We began with a nanobody modelled against the bacterial flagellar protein FlbD.

The target sequence: MVELTRIDGTRFYLNSDLIEVIEANHDTHITLTNGHRYICSEPPEVIVERIAEFRRKSTGFVVRRAS

The starting nanobody: QLQLVESGGGLVQPGGSLRLSCEASGFIARDAYGYWYRQAPGKQRELVALIDSRGDGYWADSVKGRFTISRDNAKNTVYLQMNSLRPEDTAIYYCVTLTFGRERFRQYWGKGTPVTVSS

This is the structural model for those sequences.
């Protein structure tokens, strides 16, 4: 799951495994694999990092830097 | 159009090693996020490792000390080195990437490569 912010400031959750495309077009547009589309205020780079963070936390990961 | 091809799976005895490869064909931005998931029969899909855009690797507790994720940007390939394999590591392993485009990120899923750990 990834938590996002609608343009009106309310929060919502998406299943990040179902995200197909994240693109900036004035606001950020998210298209799911089922064709459903969502608009949020976070820029795409923030969303991608937030997805990675959620995936780490939900599995109890141990941090180790590769370089 | 980008395609992800996993390879390196197969049948291996307990205690053995396998190296999975996830090669991206087509257009891929460098420093893409890479993920390895696995799904055993009758179980939920679980994340086992990820590598971020900076090259930092992360691992699930269940595979700590046994699995290592790495990326070779020159080959557009993400690797999963699996050592000291156990029967509970038996699953289909999936590669997932998030690639950058011109203000656009696309998530791609591989078709999966089966790994069986059995004597």
């Amino acid at each position: 799951m990834v938590e996002l912010t609608r343009i009106d400031g309310t929060r919502f959750y998406l299943n990040s495994d179902l995200i197909e495309v994240i693109e900036a077009n004035h606001d950020t547009h998210i298209t799911l694999t089922n064709g459903h589309r969502y608009i949020c205020s976070e820029p795409p780079e923030v969303i991608v990092e937030r997805i990675a963070e959620f995936r780490r936390k939900s599995t109890g990961f141990v941090v180790r830097r590769a370089s | 159009q980008l395609q992800l091809v996993e390879s390196g799976g197969g049948l291996v005895q307990p205690g053995g090693s396998l190296r999975l490869s996830c090669e991206a064909s087509g257009f891929i931005a460098r420093d893409a996020y890479g993920y390895w998931y696995r799904q055993a029969p009758g179980k939920q899909r679980e994340l086992v490792a990820l590598i971020d855009s900076r090259g930092d690797g992360y691992w699930a507790d269940s595979v700590k000390g046994r699995f290592t994720i790495s990326r070779d940007n020159a080959k557009n390939t993400v690797y999963l080195q699996m050592n000291s394999l156990r029967p509970e590591d038996t699953a289909i392993y999936y590669c997932v990437t998030l690639t950058f485009g011109r203000e656009r990120f696309r998530q791609y899923w591989g078709k999966g490569t089966p790994v069986t750990v059995s004597s």

All the structures here were computed rather than measured, so every effect on binding should be taken as a prediction. Residues are numbered sequentially along each chain, not by an antibody scheme.

Let us first see how the nanobody sat. Its CDR3 ran alongside a target strand, making backbone hydrogen bonds with FlbD's E20, I22 and A24, while binder R104 and R106 formed salt bridges with target E23 and E20. Binder Y33, Y35, Y37, L47 and L50 faced the target helix that carries V48, A52, R55 and R56. Farther along, CDR2 met the target loop running from F61 to R65.

Each mutant was built on, and compared with, the best design up to that point, which I will call the template.

## Mutant 1: F105Y

F105Y, in CDR3, was predicted to be beneficial. The phenylalanine had rested against target P44, E45 and V48, with its backbone hydrogen-bonded to that of target I22, and the tyrosine did the same. Elsewhere, backbone bonds from binder G57 to target R64 and from binder E103 to target A24 disappeared. The added hydroxyl had no evident partner, so the contacts did not explain the gain. This mutant became the template.

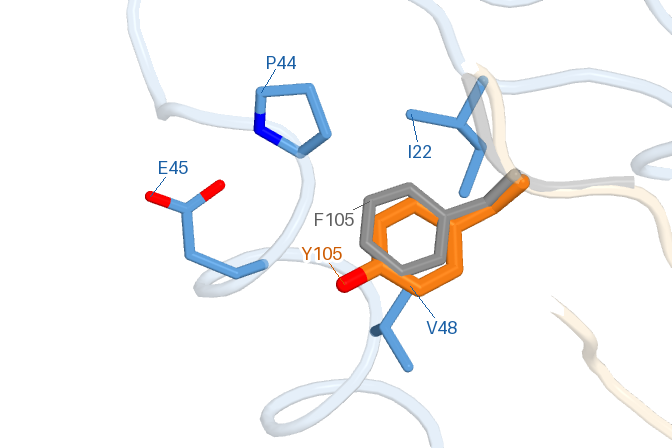
F105Y is shown beside target I22, P44, E45 and V48, with the old side chain in gray, the new one in orange and target residues in blue. The close-ups each come from a single predicted structure, whose polar contacts are dashed; the text counts only contacts that most of the models share.

## Mutant 2: Y58Q

The CDR2 replacement Y58Q was expected to reduce affinity sharply. Tyrosine had lain against target R56 and V63. Glutamine kept both neighbours, reached target F61 and hydrogen-bonded to R56. Binder L47, L50 and A60 also met F61, although binder Y105 lost touch with target E45. Those contacts hardly suggested a large loss. One possibility is that a flat, rigid ring suited this spot better than a flexible amide. We kept Y58.

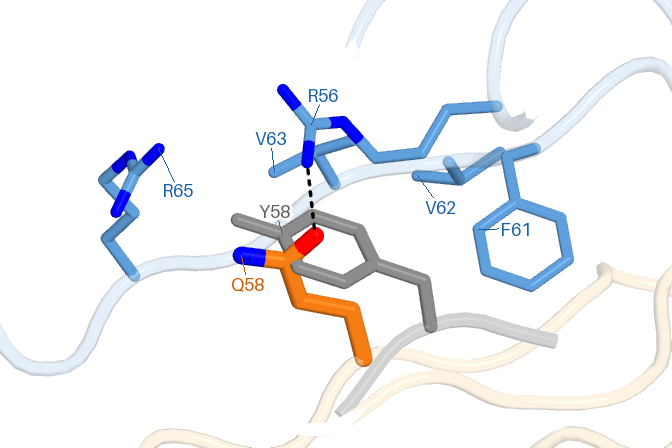
Y58Q is shown with target R56, F61, V62, V63 and R65.

## Mutant 3: Q107L

With Q107L in CDR3, the modelled interface deteriorated severely. The glutamine had hydrogen-bonded to the backbone of target S16 and I19 and to target R55, while its own backbone paired with target E20. With leucine there, the nanobody could not be placed reliably. A leucine side chain can neither donate nor accept hydrogen bonds, so the replacement probably removed a polar anchor.

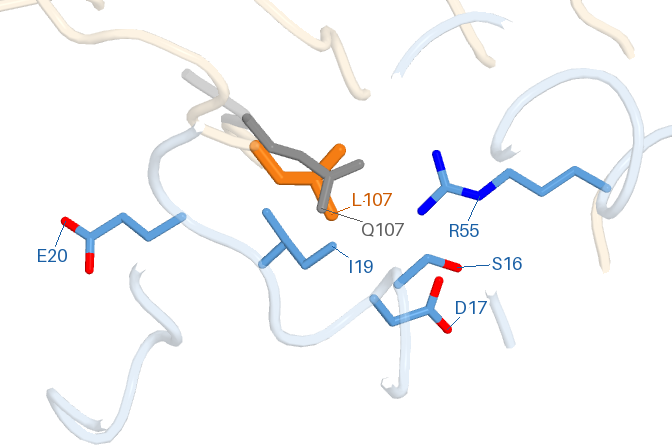
Q107L is laid onto the template's pose, near target S16, D17, I19, E20 and R55.

## Mutant 4: L98Y

L98Y, also in CDR3, was predicted to be strongly deleterious. Leucine had made a hydrophobic contact with V48 on the target helix, whereas the mutant had no trustworthy binding pose. A plausible reading is that the larger, hydroxyl-tipped ring did not fit the space that leucine had occupied. The template still carried only F105Y.

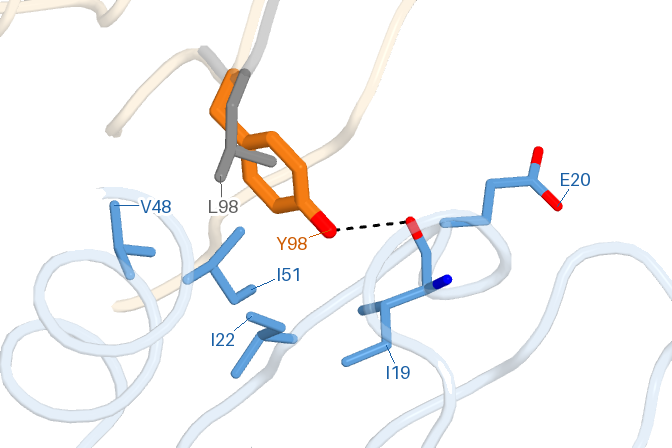
L98Y is shown among target I19, E20, I22, V48 and I51.

## Mutant 5: L50F+G57A

Together, the CDR2 replacements L50F+G57A were predicted to impair binding greatly. Leucine had touched target R56, and phenylalanine spread across both R55 and R56. Glycine had only grazed target R64 and R65, while alanine made a backbone bond with target V62.

The surroundings changed too. Binder Y35 and Y37 gained hydrogen bonds to target R55 and D17, respectively, but binder Y33 lost its bond to target E49, and binder R54 came near the similarly charged target R56. The extra bulk may have shifted the fit unfavorably, though neither replacement could be blamed alone. Neither was kept.

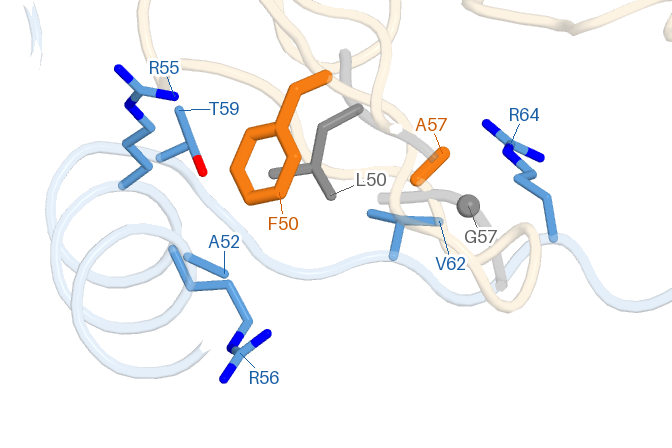
L50F+G57A is shown with target A52, R55, R56, T59, V62 and R64.

## Mutant 6: G57L+R106K

For G57L+R106K, spanning CDR2 and CDR3, a large drop in affinity was expected. The leucine, like the glycine before it, merely brushed the target loop. The lysine stayed against target V21 and touched E20, but lacked the salt bridge that arginine had made with E20. Either that missing charge pair or the loss of glycine's backbone freedom could have mattered. The template stayed as it was.

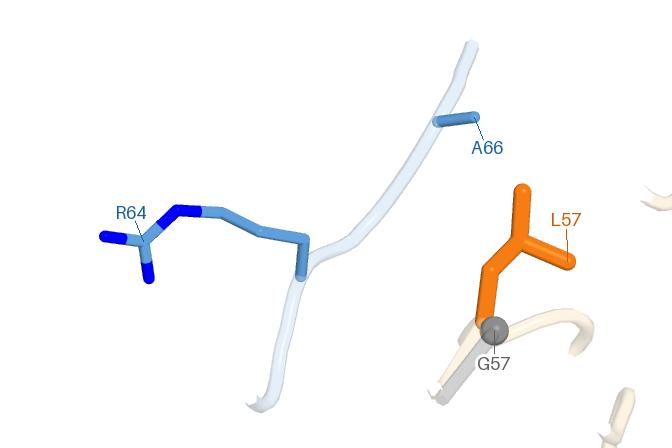
The G57L replacement is shown near target R64 and A66.

## Mutant 7: L50Q+E103G

With L50Q+E103G, again in CDR2 and CDR3, the modelled interface improved. Where leucine had simply leaned on target R56, glutamine lay against A52 and R56 and hydrogen-bonded to both, reaching A52 through its backbone. Binder D56 also came to rest on target R65. Binder position 103 had only a glancing contact with target E23, before and after.

An amide plausibly suited this polar stretch of helix, and removing a glutamate near E23 may have eased some repulsion. We could not divide the credit, and both replacements joined F105Y in the template.

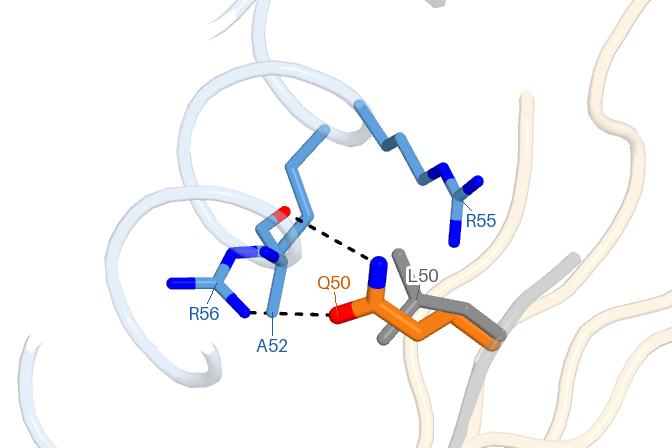
The L50Q replacement is shown with target A52, R55 and R56.

## Mutant 8: Q107I

Q107I was predicted to destabilize the complex severely. In the template, the glutamine still linked target S16, I19, E20 and R55, and with isoleucine no dependable pose emerged. This echoed the leucine result and strengthened the inference that a hydrophobic side chain could not stand in for the amide. Q107 stayed.

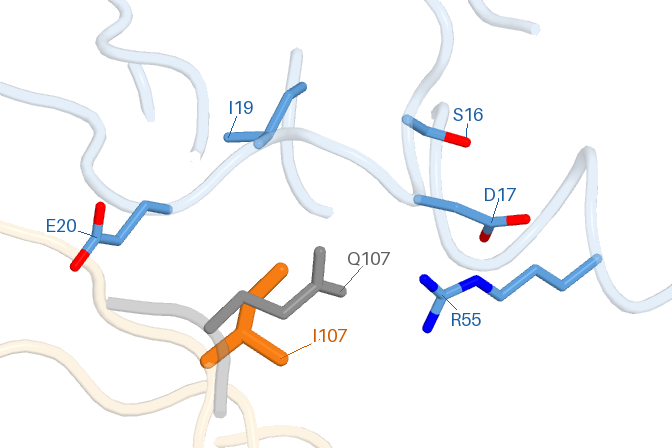
Q107I is shown with target S16, D17, I19, E20 and R55.

## Mutant 9: Y33N+Y105H

Y33N+Y105H, in CDR1 and CDR3, was expected to reduce affinity drastically. Binder Y33 had covered target V48 and A52 and hydrogen-bonded to E49, while binder Y105 had covered target P44, E45 and V48. The mutant's placement was too uncertain for us to read new contacts. Both new side chains were smaller and more polar, so they may have left the start of the helix poorly covered, but their separate effects were unknown. Both tyrosines were retained.

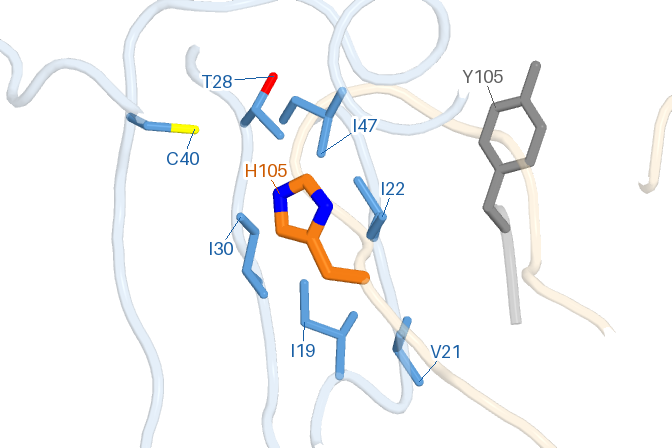
The Y105H replacement is laid onto the template's pose, with target I19, V21, I22, T28, I30, C40 and I47.

## Mutant 10: Q50F+G57A

The pair Q50F+G57A was predicted to be deleterious. Phenylalanine again lay across target R55 and R56, this time giving up glutamine's hydrogen bonds to A52 and R56. In this template, binder G57 had a backbone bond with target R65, whereas alanine only skimmed target V62, V63 and R64. Binder Y35 gained a hydrogen bond to target R55, apparently not enough to compensate. The lost bonds offered a reasonable explanation, without telling us which position mattered more. We kept Q50 and G57.

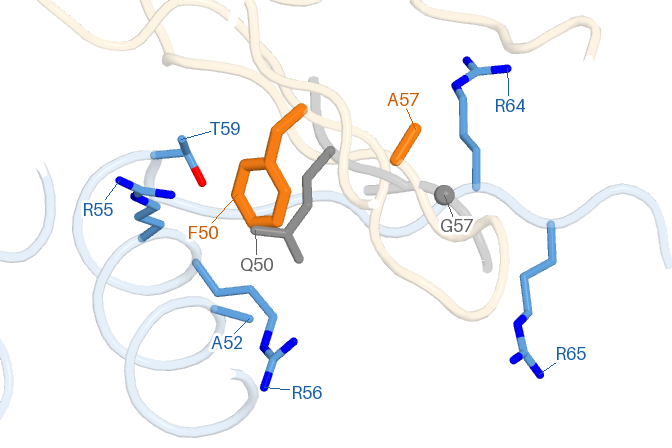
Q50F+G57A is shown with target A52, R55, R56, T59, R64 and R65.

## Mutant 11: W59Y+Q107N

W59Y+Q107N was predicted to impair binding severely. Binder W59 in CDR2 had rested on target V63 and R65, and Q107 had held its usual hydrogen-bond network. The mutant could not be positioned with confidence. Asparagine keeps the amide but is one carbon shorter, so it may have fallen short of glutamine's partners. The smaller ring at binder position 59 could also have contributed. Neither replacement went forward.

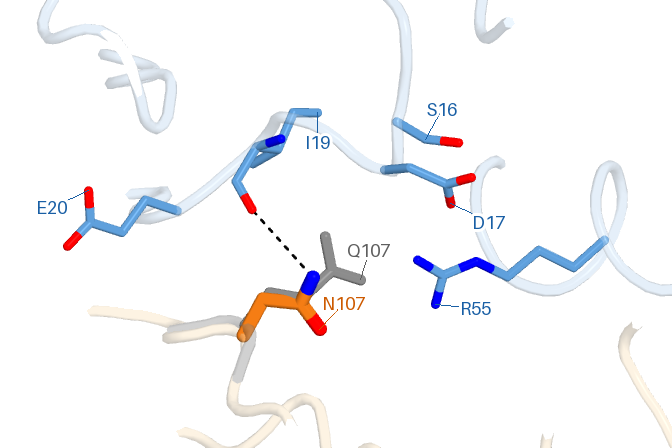
The Q107N replacement is shown with target S16, D17, I19, E20 and R55.

## Mutant 12: D31I

D31I, in CDR1, was expected to enhance affinity. Neither the aspartate nor the isoleucine made a lasting contact with FlbD, so direct interactions offered no explanation. An effect on the shape of CDR1 was conceivable, but only a guess. D31I entered the template alongside L50Q, E103G and F105Y.

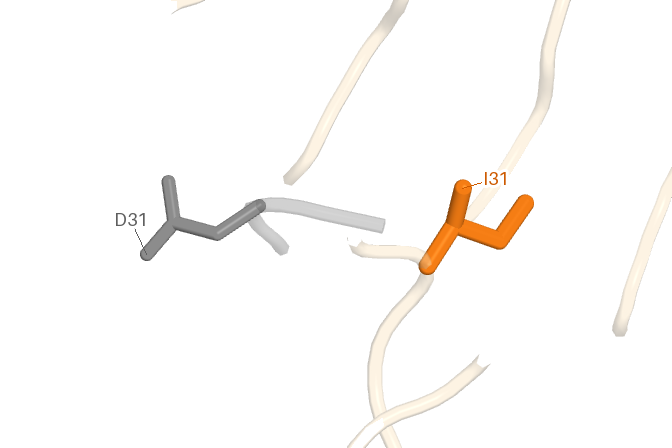
D31I is shown with the earlier binder laid onto the new pose and no target residue close enough to draw.

## Mutant 13: Y35G+Y105G

With Y35G+Y105G, the modelled interface deteriorated greatly. Binder Y35 had pressed against target A52 and R55, and glycine there made no persistent contact. Binder G105 kept the backbone bond to target I22 but lost the ring's contacts with P44 and V48.

Nearby, binder Y33 left target V48 and E49 and met R55, and binder Q50 lost its hydrogen bond to target R56. Binder F100 did reach target P44, and binder G103 gained a backbone bond to target A24. The likely lesson was that backbone pairing could not make up for removing both rings from the helix. The template was unchanged.

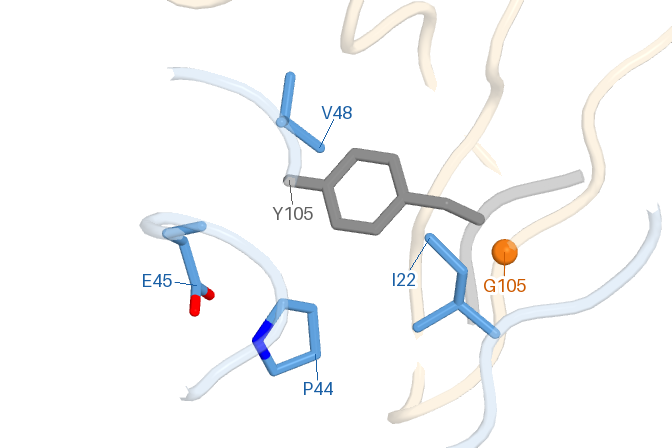
The Y105G replacement is shown with target I22, P44, E45 and V48.

## Mutant 14: D56E

D56E, in CDR2, was predicted to be neutral. The aspartate had scarcely reached target R65 in this template, and the longer glutamate formed a salt bridge with it. Binder W59 and D61 also picked up contacts with target R64 and V62, respectively. Perhaps the new charge pair only repaid the cost of shedding water and ordering flexible side chains. We stayed with D56.

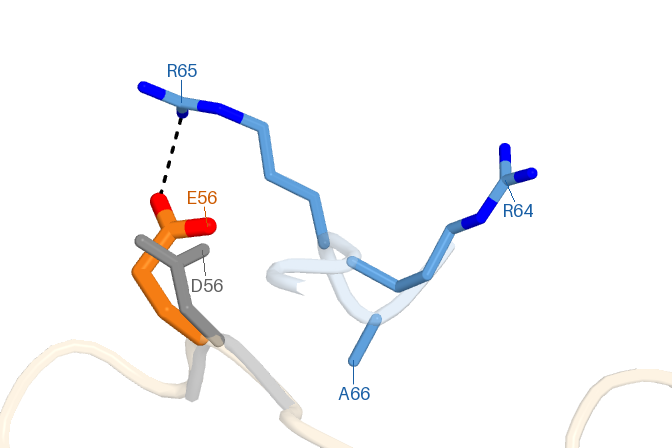
D56E is shown with target R64, R65 and A66.

## Mutant 15: Y58H

Y58H was expected to leave affinity about the same. Tyrosine had contacted target R56 and F61, and histidine kept only R56. Recall that glutamine here, on an earlier template, had been predicted to be very costly. Together, these results suggested that a flat aromatic ring against the arginine mattered more than contact with F61. The template retained Y58.

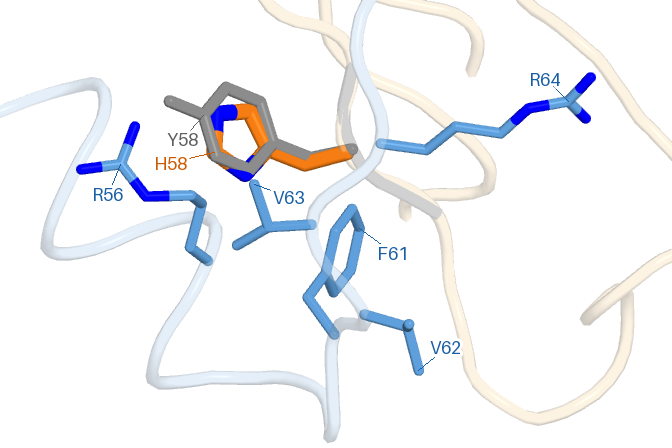
Y58H is shown with target R56, F61, V62, V63 and R64.

## Mutant 16: R54K

R54K, in CDR2, left the modelled interface essentially as good as before. Neither side chain engaged the target consistently, although binder W59 gained a contact with target R64. Little effect was reasonable for a swap that preserved the charge at a position with no steady partner. It was not carried forward.

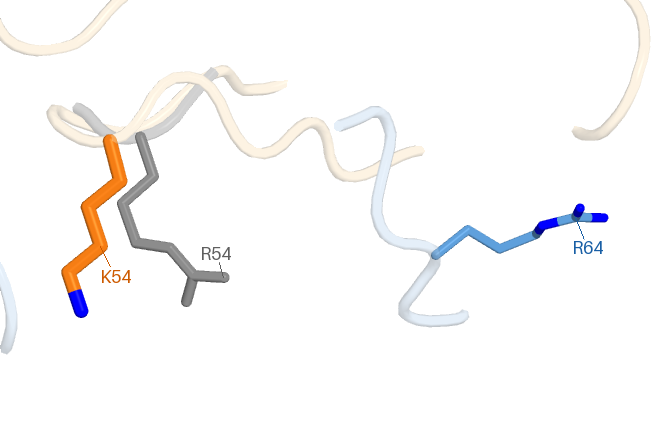
R54K is shown near target R64.

## What the predictions favored

The best design overall was D31I+L50Q+E103G+F105Y. It was predicted to bind far better than the starting nanobody, and its interface was modelled with confidence.

Its sequence: QLQLVESGGGLVQPGGSLRLSCEASGFIARIAYGYWYRQAPGKQRELVAQIDSRGDGYWADSVKGRFTISRDNAKNTVYLQMNSLRPEDTAIYYCVTLTFGRGRYRQYWGKGTPVTVSS

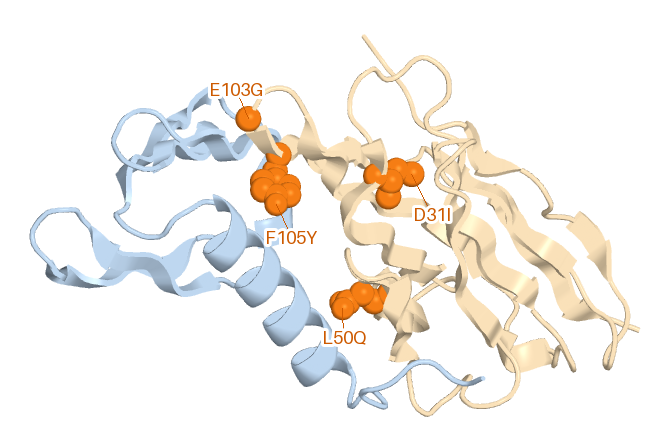
The whole final complex is shown with the target in pale blue, the binder in pale orange and the side chains that differ from the start as orange spheres.

So what did FlbD want from a binder? Along its strand, the predictions favored a CDR3 paired backbone to backbone, with binder R104 and R106 over target V21 and binder Q107 bridging target S16, I19 and R55. Hydrophobic replacements for that glutamine were the clearest thing to avoid, and the shorter asparagine fared poorly in a double mutant.

On the target helix, they favored tyrosines at binder positions 33, 35 and 105, and leucine rather than tyrosine at 98. A hydrogen-bonding glutamine at binder position 50 did well together with glycine at 103, whereas mutants that shrank pairs of tyrosines or combined F50 with A57 did poorly.

Toward the target loop, they favored an aromatic ring at binder position 58 and, on the evidence of double mutants only, keeping binder G57 and W59. An extra salt bridge to target R65 brought no predicted gain, while binder I31 helped for reasons the contacts did not reveal. Above all, the models favored keeping the glutamine anchor beside the strand and the aromatic cover over the helix.